Q: Which surface of the target does this binder cover?

A: The target is the lysine N-acyltransferase MbtK from Actinomycetes. The binder, an 88-residue minibinder, lies across a helix and several nearby loops, a surface that mixes acidic side chains with aromatic and aliphatic ones.

Q: Here is the target sequence: MTFTHRPVDPVGDLDLLHAWVTQPRAEFWGMTTYTRDEVGEVYAFLDGLSTHHAYLVHRDDRPVAIFQTYEPQHDAVGETYDVQEGDLGCHLFVGPADVPEPGFTGHLLEYLFGVVLSDPAVQRIVVEPDVRNAASIARFERAGLRRSDVVELPDKTAQLAFVTRDELPQPGHGDGPPDRGRQAARR

And the starting binder: MIIINARDITEEDKEALEELKKKFKGNKEANHALDLVINSEGKKKIVFARLIFEMTDEKGNNLKLTIIATPGKDSKGEPSVIYFIKDQ

Predicted complex (target, then binder):
Amino acid sequence: MTFTHRPVDPVGDLDLLHAWVTQPRAEFWGMTTYTRDEVGEVYAFLDGLSTHHAYLVHRDDRPVAIFQTYEPQHDAVGETYDVQEGDLGCHLFVGPADVPEPGFTGHLLEYLFGVVLSDPAVQRIVVEPDVRNAASIARFERAGLRRSDVVELPDKTAQLAFVTRDELPQPGHGDGPPDRGRQAARR
Amino acid sequence: MIIINARDITEEDKEALEELKKKFKGNKEANHALDLVINSEGKKKIVFARLIFEMTDEKGNNLKLTIIATPGKDSKGEPSVIYFIKDQ
């Protein structure tokens, strides 16, 4: 299973973006009633920011997710909690799949957190799913994020959740000698 | 605080936004966001919901611009976007 990512191309990816974000399953992405041109405006505007980024994630050269990062101090979420140096906000939309694959989203999040943490300035990952989005909250908790406050944002009530760099596996540490005295960690 | 209804935007609104652009001229992203509001006639959907822009002016003052966009209705009851804009 090989993941890659690149910046969203607001023009070249537009048909894909529109097809994905207007499906009923994209309810919490907040764009289900947008026209193609309206979706294009959103992603073209995002492309012009230095504090917010959108990526199209691929598995084996097929697009599988939209992943967005942002600096919380430049987002209204940053008014709802004590933003720390090194905080990076994230949003994830997992695209449709023809056949469910066990563990897919877990492996996707491992890849994406590895990408984010490859920047040593990033010390803590912040997510803010809608409180009604129980599946997303559970998914992030399984990935190691811990719930914090529930906060009010302009168009949703959000569950803040965090995970620090030190709480996630480091790349390459699994290549060392086996730990003969340990049991497998429970999840 | 400036409150703008995109579908009912007035010339007075646009003048106020142009003055904010001057105040924040050192932040190109803030200016791009303000231009989006200035040119919002006919728009029905939010392009961005929640942005905060910061800069330091020539005198060393820290400036902050907050733009919040929410769904709303115009004076005729048609879908619109309501912008709440505050500078500090």

What are the comparisons based on?

A: All structures and outcomes here are computed, not measured. Each mutant is compared with the parent, meaning the best design so far.

Q: Does K45->F, in a binder loop, improve or worsen binding?

A: It is predicted to worsen it greatly. Binder K45 forms a salt bridge with target E38 and rests against target T33 and Y34, whereas phenylalanine only touches E38. The salt bridge from binder K43 to target E41 and the hydrogen bond from binder I46 to target Y34 also disappear, and new contacts at binder V47 and R50 do not compensate. A bulky nonpolar ring probably suits this acidic edge poorly. The starting design remains the parent.

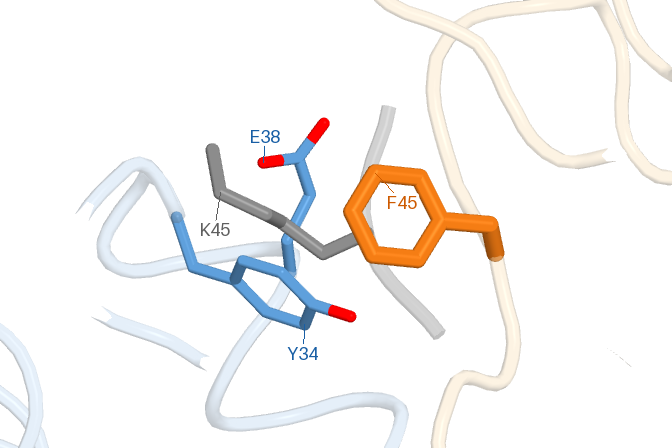
K45->F near target Y34 and E38, with the old binder laid onto the new pose, the old side chain gray, the new one orange and target residues blue. Each close-up shows one of several predicted models, with close polar atoms joined by dashes; only those that persist from model to model count as bonds in the text.

Q: Compare L36->H with the parent: which binds more tightly?

A: The mutant, by prediction, and it becomes the parent. Both side chains reach from the binder's second helix to target F45. What changes is nearby: binder H32 gains a hydrogen bond to the backbone of target F45 and a contact with target G48, while binder K45 leaves target T33. Histidine may help seat this helix against the target.

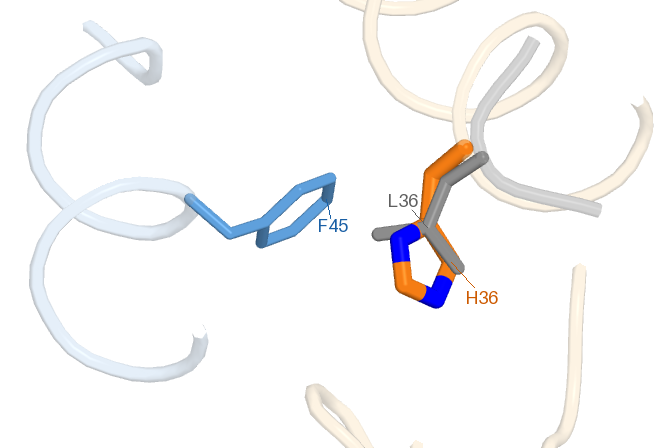
L36->H beside target F45.

Q: Is K43->A positive, negative or null for affinity?

A: Negative, the predictions say, so lysine stays. Binder K43 forms a salt bridge from its loop to target E41. Alanine is short and uncharged and keeps no lasting contact. Binder K45 regains target T33, but that apparently cannot replace the charge pair.

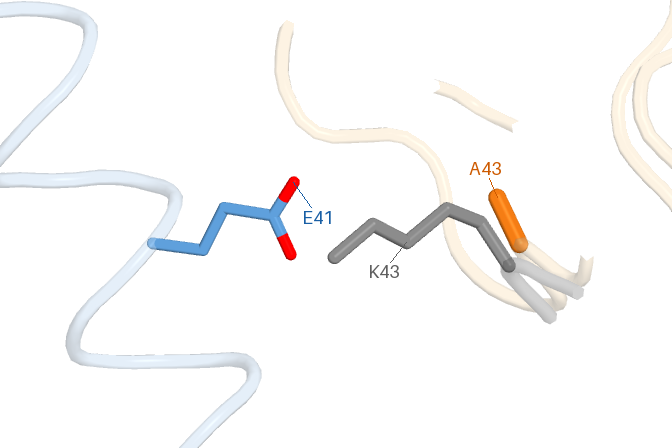
K43->A beside target E41.

Q: If the R50->K mutant were built, would it beat the parent?

A: Probably not; it is predicted to fall short, and is set aside. Binder R50, on the second strand, forms salt bridges with target D75, E128 and D155 and lies against A76, L153 and P154, though close to the target's positive K156. Lysine keeps the charge but loses those bridges, touching only target A76 and E79. Its single amino group probably cannot span the acids as arginine's broad tip does.

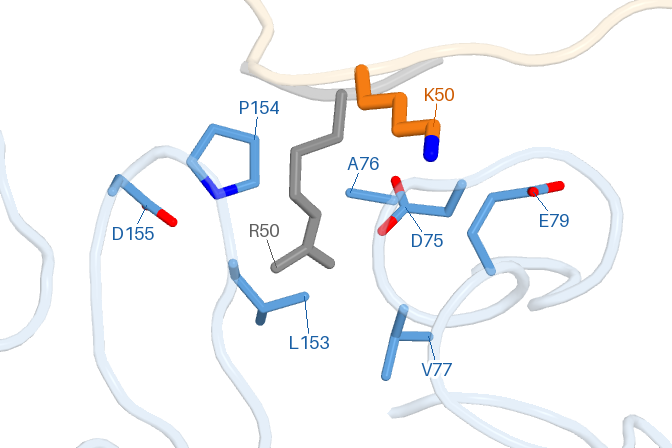
R50->K among target D75, A76, E79, L153, P154 and D155.

Q: Does H32->Q improve or worsen binding?

A: Neither; it looks neutral in the predictions, and the parent stands. Glutamine gives up the binder histidine's hydrogen bond and packing with target F45 and only grazes target G48. Binder A33 and L51 lose touch with target F45 and L49 respectively, while binder E54 meets target H74. The contacts do not explain why these losses cost so little.

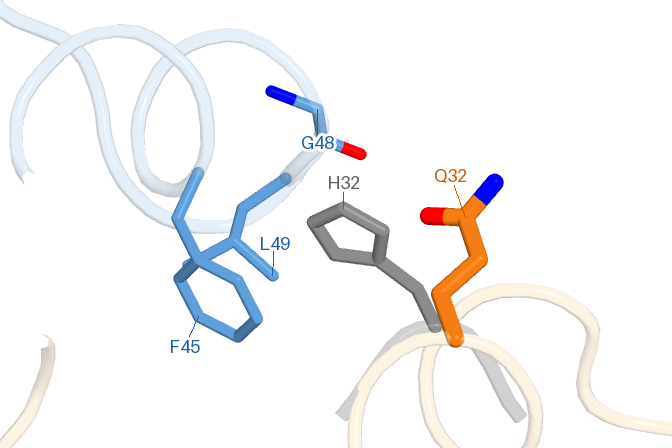
H32->Q near target F45, G48 and L49.

Q: Which binds more tightly, the I52->V mutant or the parent?

A: Neither; they are modelled as equivalent, so isoleucine stays. On the binder's second strand, the shorter valine no longer reaches target A76 and E79, but it still touches H74 and D75 and keeps its backbone hydrogen bonds with H74. That backbone pairing seems to matter more than the extra carbon.

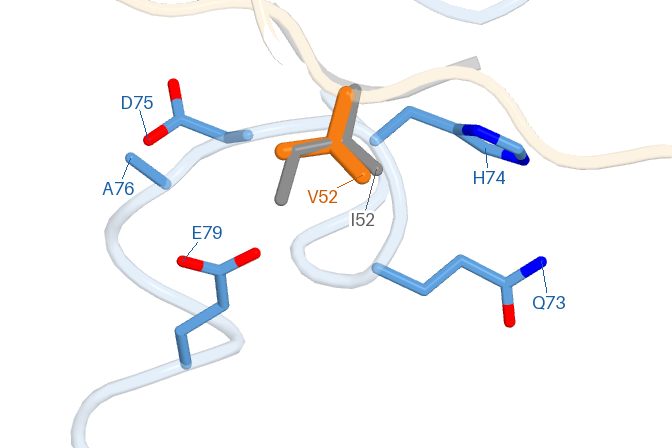
I52->V near target Q73, H74, D75, A76 and E79.

Q: How do you rate V47->P for affinity?

A: Strongly negative, as computed, and it is not kept. Binder V47 sits in a loop against target E41 and F45, and proline trades both for target V42. Its ring restricts the backbone, which may keep the loop from fitting along the target helix.

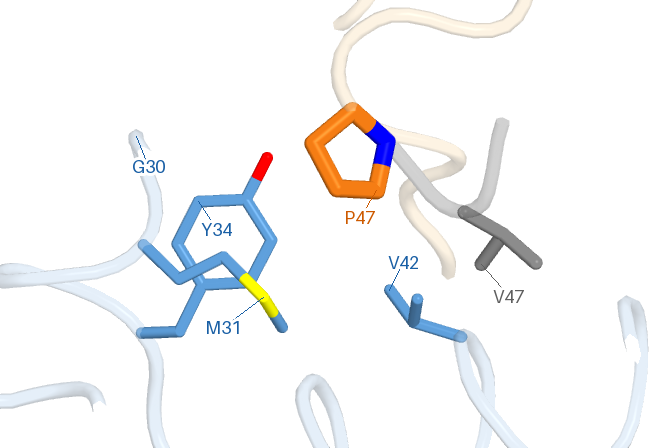
V47->P near target G30, M31, Y34 and V42, with the old binder laid onto the new pose.

Q: Would R50->G, if built, outdo the parent?

A: Most likely yes, going by the predictions. Arginine's salt bridges and packing vanish, but binder G50 makes a backbone-to-backbone hydrogen bond with target A76, and binder K45 regains target T33. Removing the side chain plausibly lets the strand settle closer and relieves repulsion from target K156. Arginine's bridges may have only partly repaid the cost of fitting it there. The new parent carries both H36 and G50.

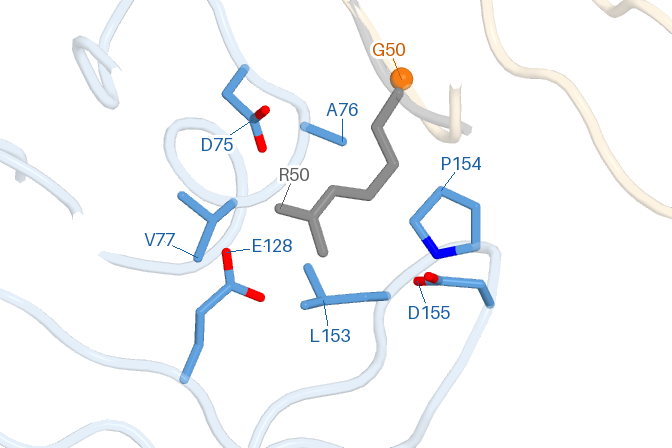
R50->G among target D75, A76, E128, L153, P154 and D155.

Q: Does I46->P help or hurt binding?

A: Neither, by prediction, so the parent is unchanged. This binder loop residue hydrogen bonds to target Y34 through its backbone, and proline preserves the bond. Unlike its neighbour at binder position 47, it has no side-chain packing against the target to lose, which may be why proline is tolerated.

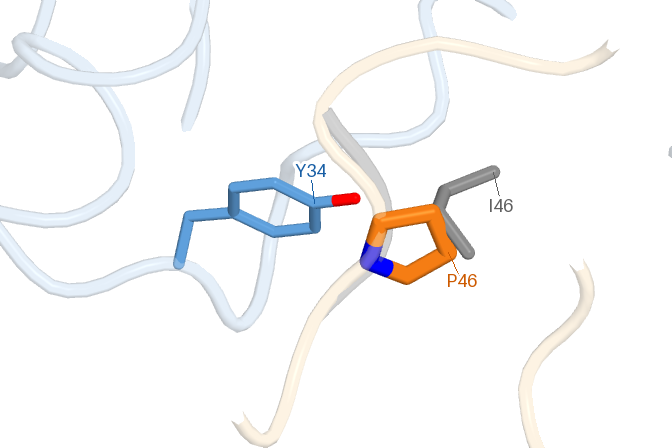
I46->P beside target Y34.

Q: Between I2->L and the parent, which holds the target more tightly?

A: They are computed to be alike, and isoleucine stays. Position 2 is on the binder's first strand, where neither of these similar side chains makes a persistent contact with the target.

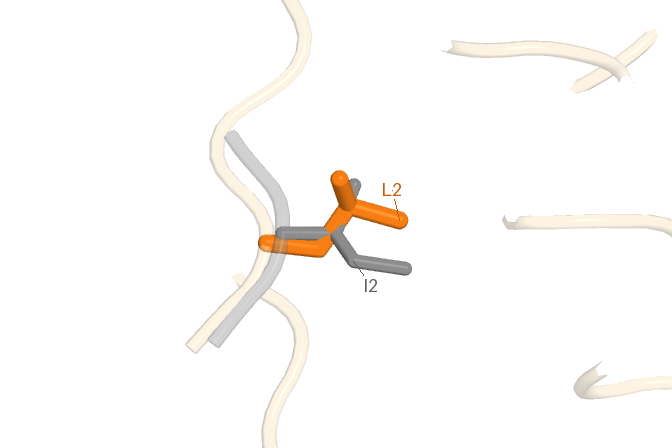
I2->L, with no target residue close enough to be drawn.

Q: Is K45->N positive, negative or null?

A: Null is the expectation, and the parent keeps lysine. Asparagine loses the binder's contacts with target T33 but stays against Y34 and E38, replacing the salt bridge to E38 with a hydrogen bond. Taken with the phenylalanine mutant, this suggests that the site needs a polar partner for target E38, though not necessarily a charged one.

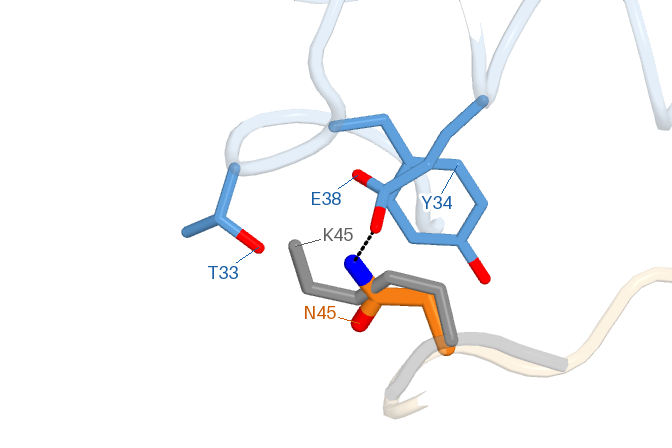
K45->N near target T33, Y34 and E38.

Q: Assuming G50->N were built, would it beat the parent?

A: Probably not; its predicted binding is weaker, so glycine stays. Asparagine touches target A76 and hydrogen bonds to its backbone, but the direct bond between the two backbones is gone. This fits the idea that a side chain at binder position 50 hinders the strand's close approach.

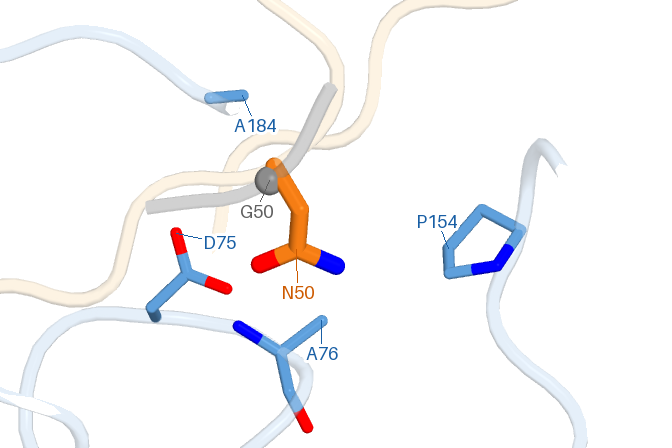
G50->N near target D75, A76, P154 and A184.

Q: Does T70->S improve or worsen binding?

A: Neither; it is modelled as neutral and is not carried forward. Threonine and serine alike only brush target P154 from the binder's third strand, so the methyl group probably contributes little. Binder K45 loses its packing against target T33 at no evident cost.

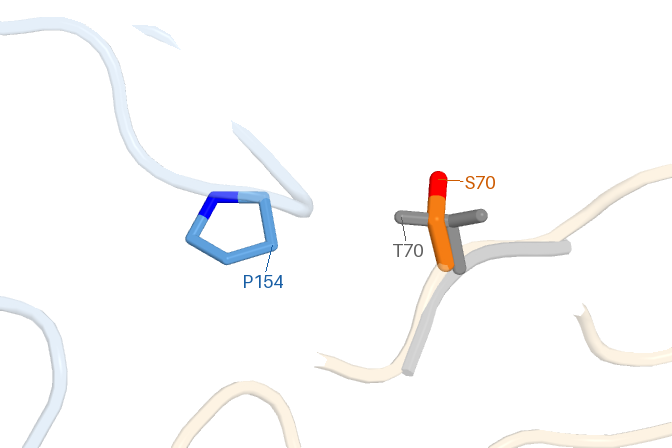
T70->S beside target P154.

Q: Compare A49->T with the parent: which binds more tightly?

A: Neither; the predictions put them level, and alanine stays. Binder A49, in the loop before the second strand, touches target P154 and D155. Threonine keeps only D155, and binder K45 again slips off target T33. There seems to be room for a slightly larger, polar side chain, but no reward for it.

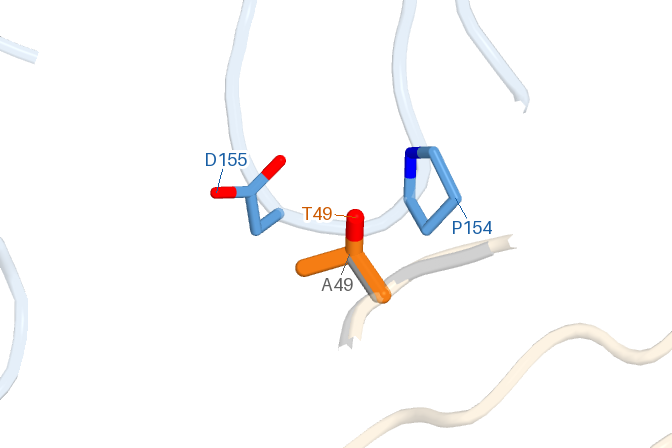
A49->T near target P154 and D155.

Q: How does E29->T rate for affinity?

A: Most likely null, as computed, so the parent stands. Binder E29, on the second helix, lies against target L49 and S50 and hydrogen bonds to the backbone and side chain of S50. Threonine keeps the packing without those bonds, and binder K45 loses its packing with target T33. The bonds may add little because water can satisfy the same groups.

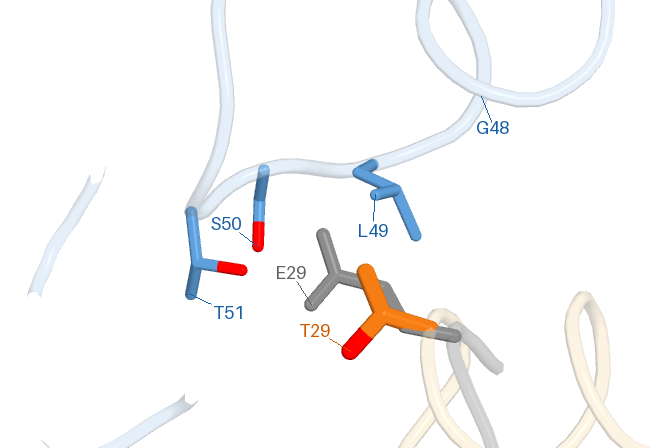
E29->T near target G48, L49, S50 and T51.

Q: If K64->Y were built, would it beat the parent?

A: Probably not; it is predicted to fall far short, and is dropped. Binder K64 reaches from the third strand to form a salt bridge with target E79. Tyrosine has no positive charge and finds no stable contact, and binder K45 also leaves target T33. Since neutral mutants lose that T33 contact too, the missing salt bridge is the likelier cause.

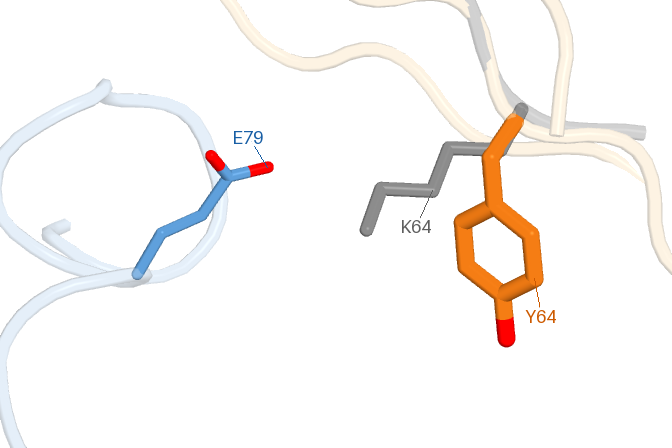
K64->Y beside target E79.

Q: Does A16->K improve or worsen binding?

A: Neither; the prediction is neutral, and alanine stays. Position 16 is on the binder's first helix, away from the target, so the added charge finds no partner there.

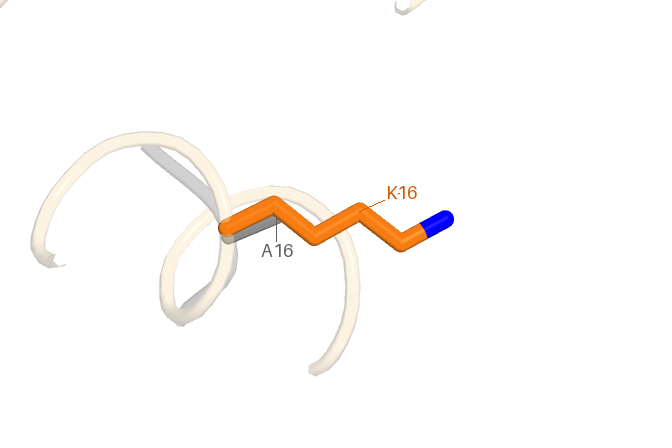
A16->K, with no target residue close enough to be drawn.

Q: Which design comes out best overall?

A: The one carrying L36->H and R50->G. Its predicted binding is far better than that of the starting design, and its interface is modelled with confidence.

Its sequence is: MIIINARDITEEDKEALEELKKKFKGNKEANHALDHVINSEGKKKIVFAGLIFEMTDEKGNNLKLTIIATPGKDSKGEPSVIYFIKDQ

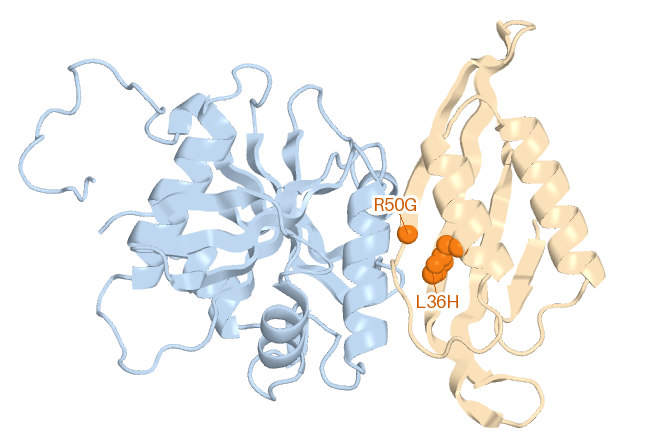
The whole final complex, with the target pale blue, the binder pale orange and the changes from the start, L36->H and R50->G, as orange spheres.

Q: What does this target want from a binder?

A: The predictions favor close packing around target F45, supplied by binder H32, A33, H36, V47, F48 and L51, with histidine preferred to leucine at 36. They also favor a binder strand that bonds backbone to backbone with target H74 and A76. Isoleucine or valine serves at binder position 52, while glycine is the best of the residues tried at 50.

Around that centre, they favor partners for the target's acids: binder K43 for target E41, binder K64 for target E79, and lysine or asparagine at binder position 45 for target E38. The substitutions tried at binder positions 2, 16, 29, 32, 46, 49 and 70 make little predicted difference.

In the binder, the predictions argue against phenylalanine at 45, tyrosine at 64 and proline at 47 above all, and also against alanine at 43 or replacing G50 with arginine, lysine or asparagine.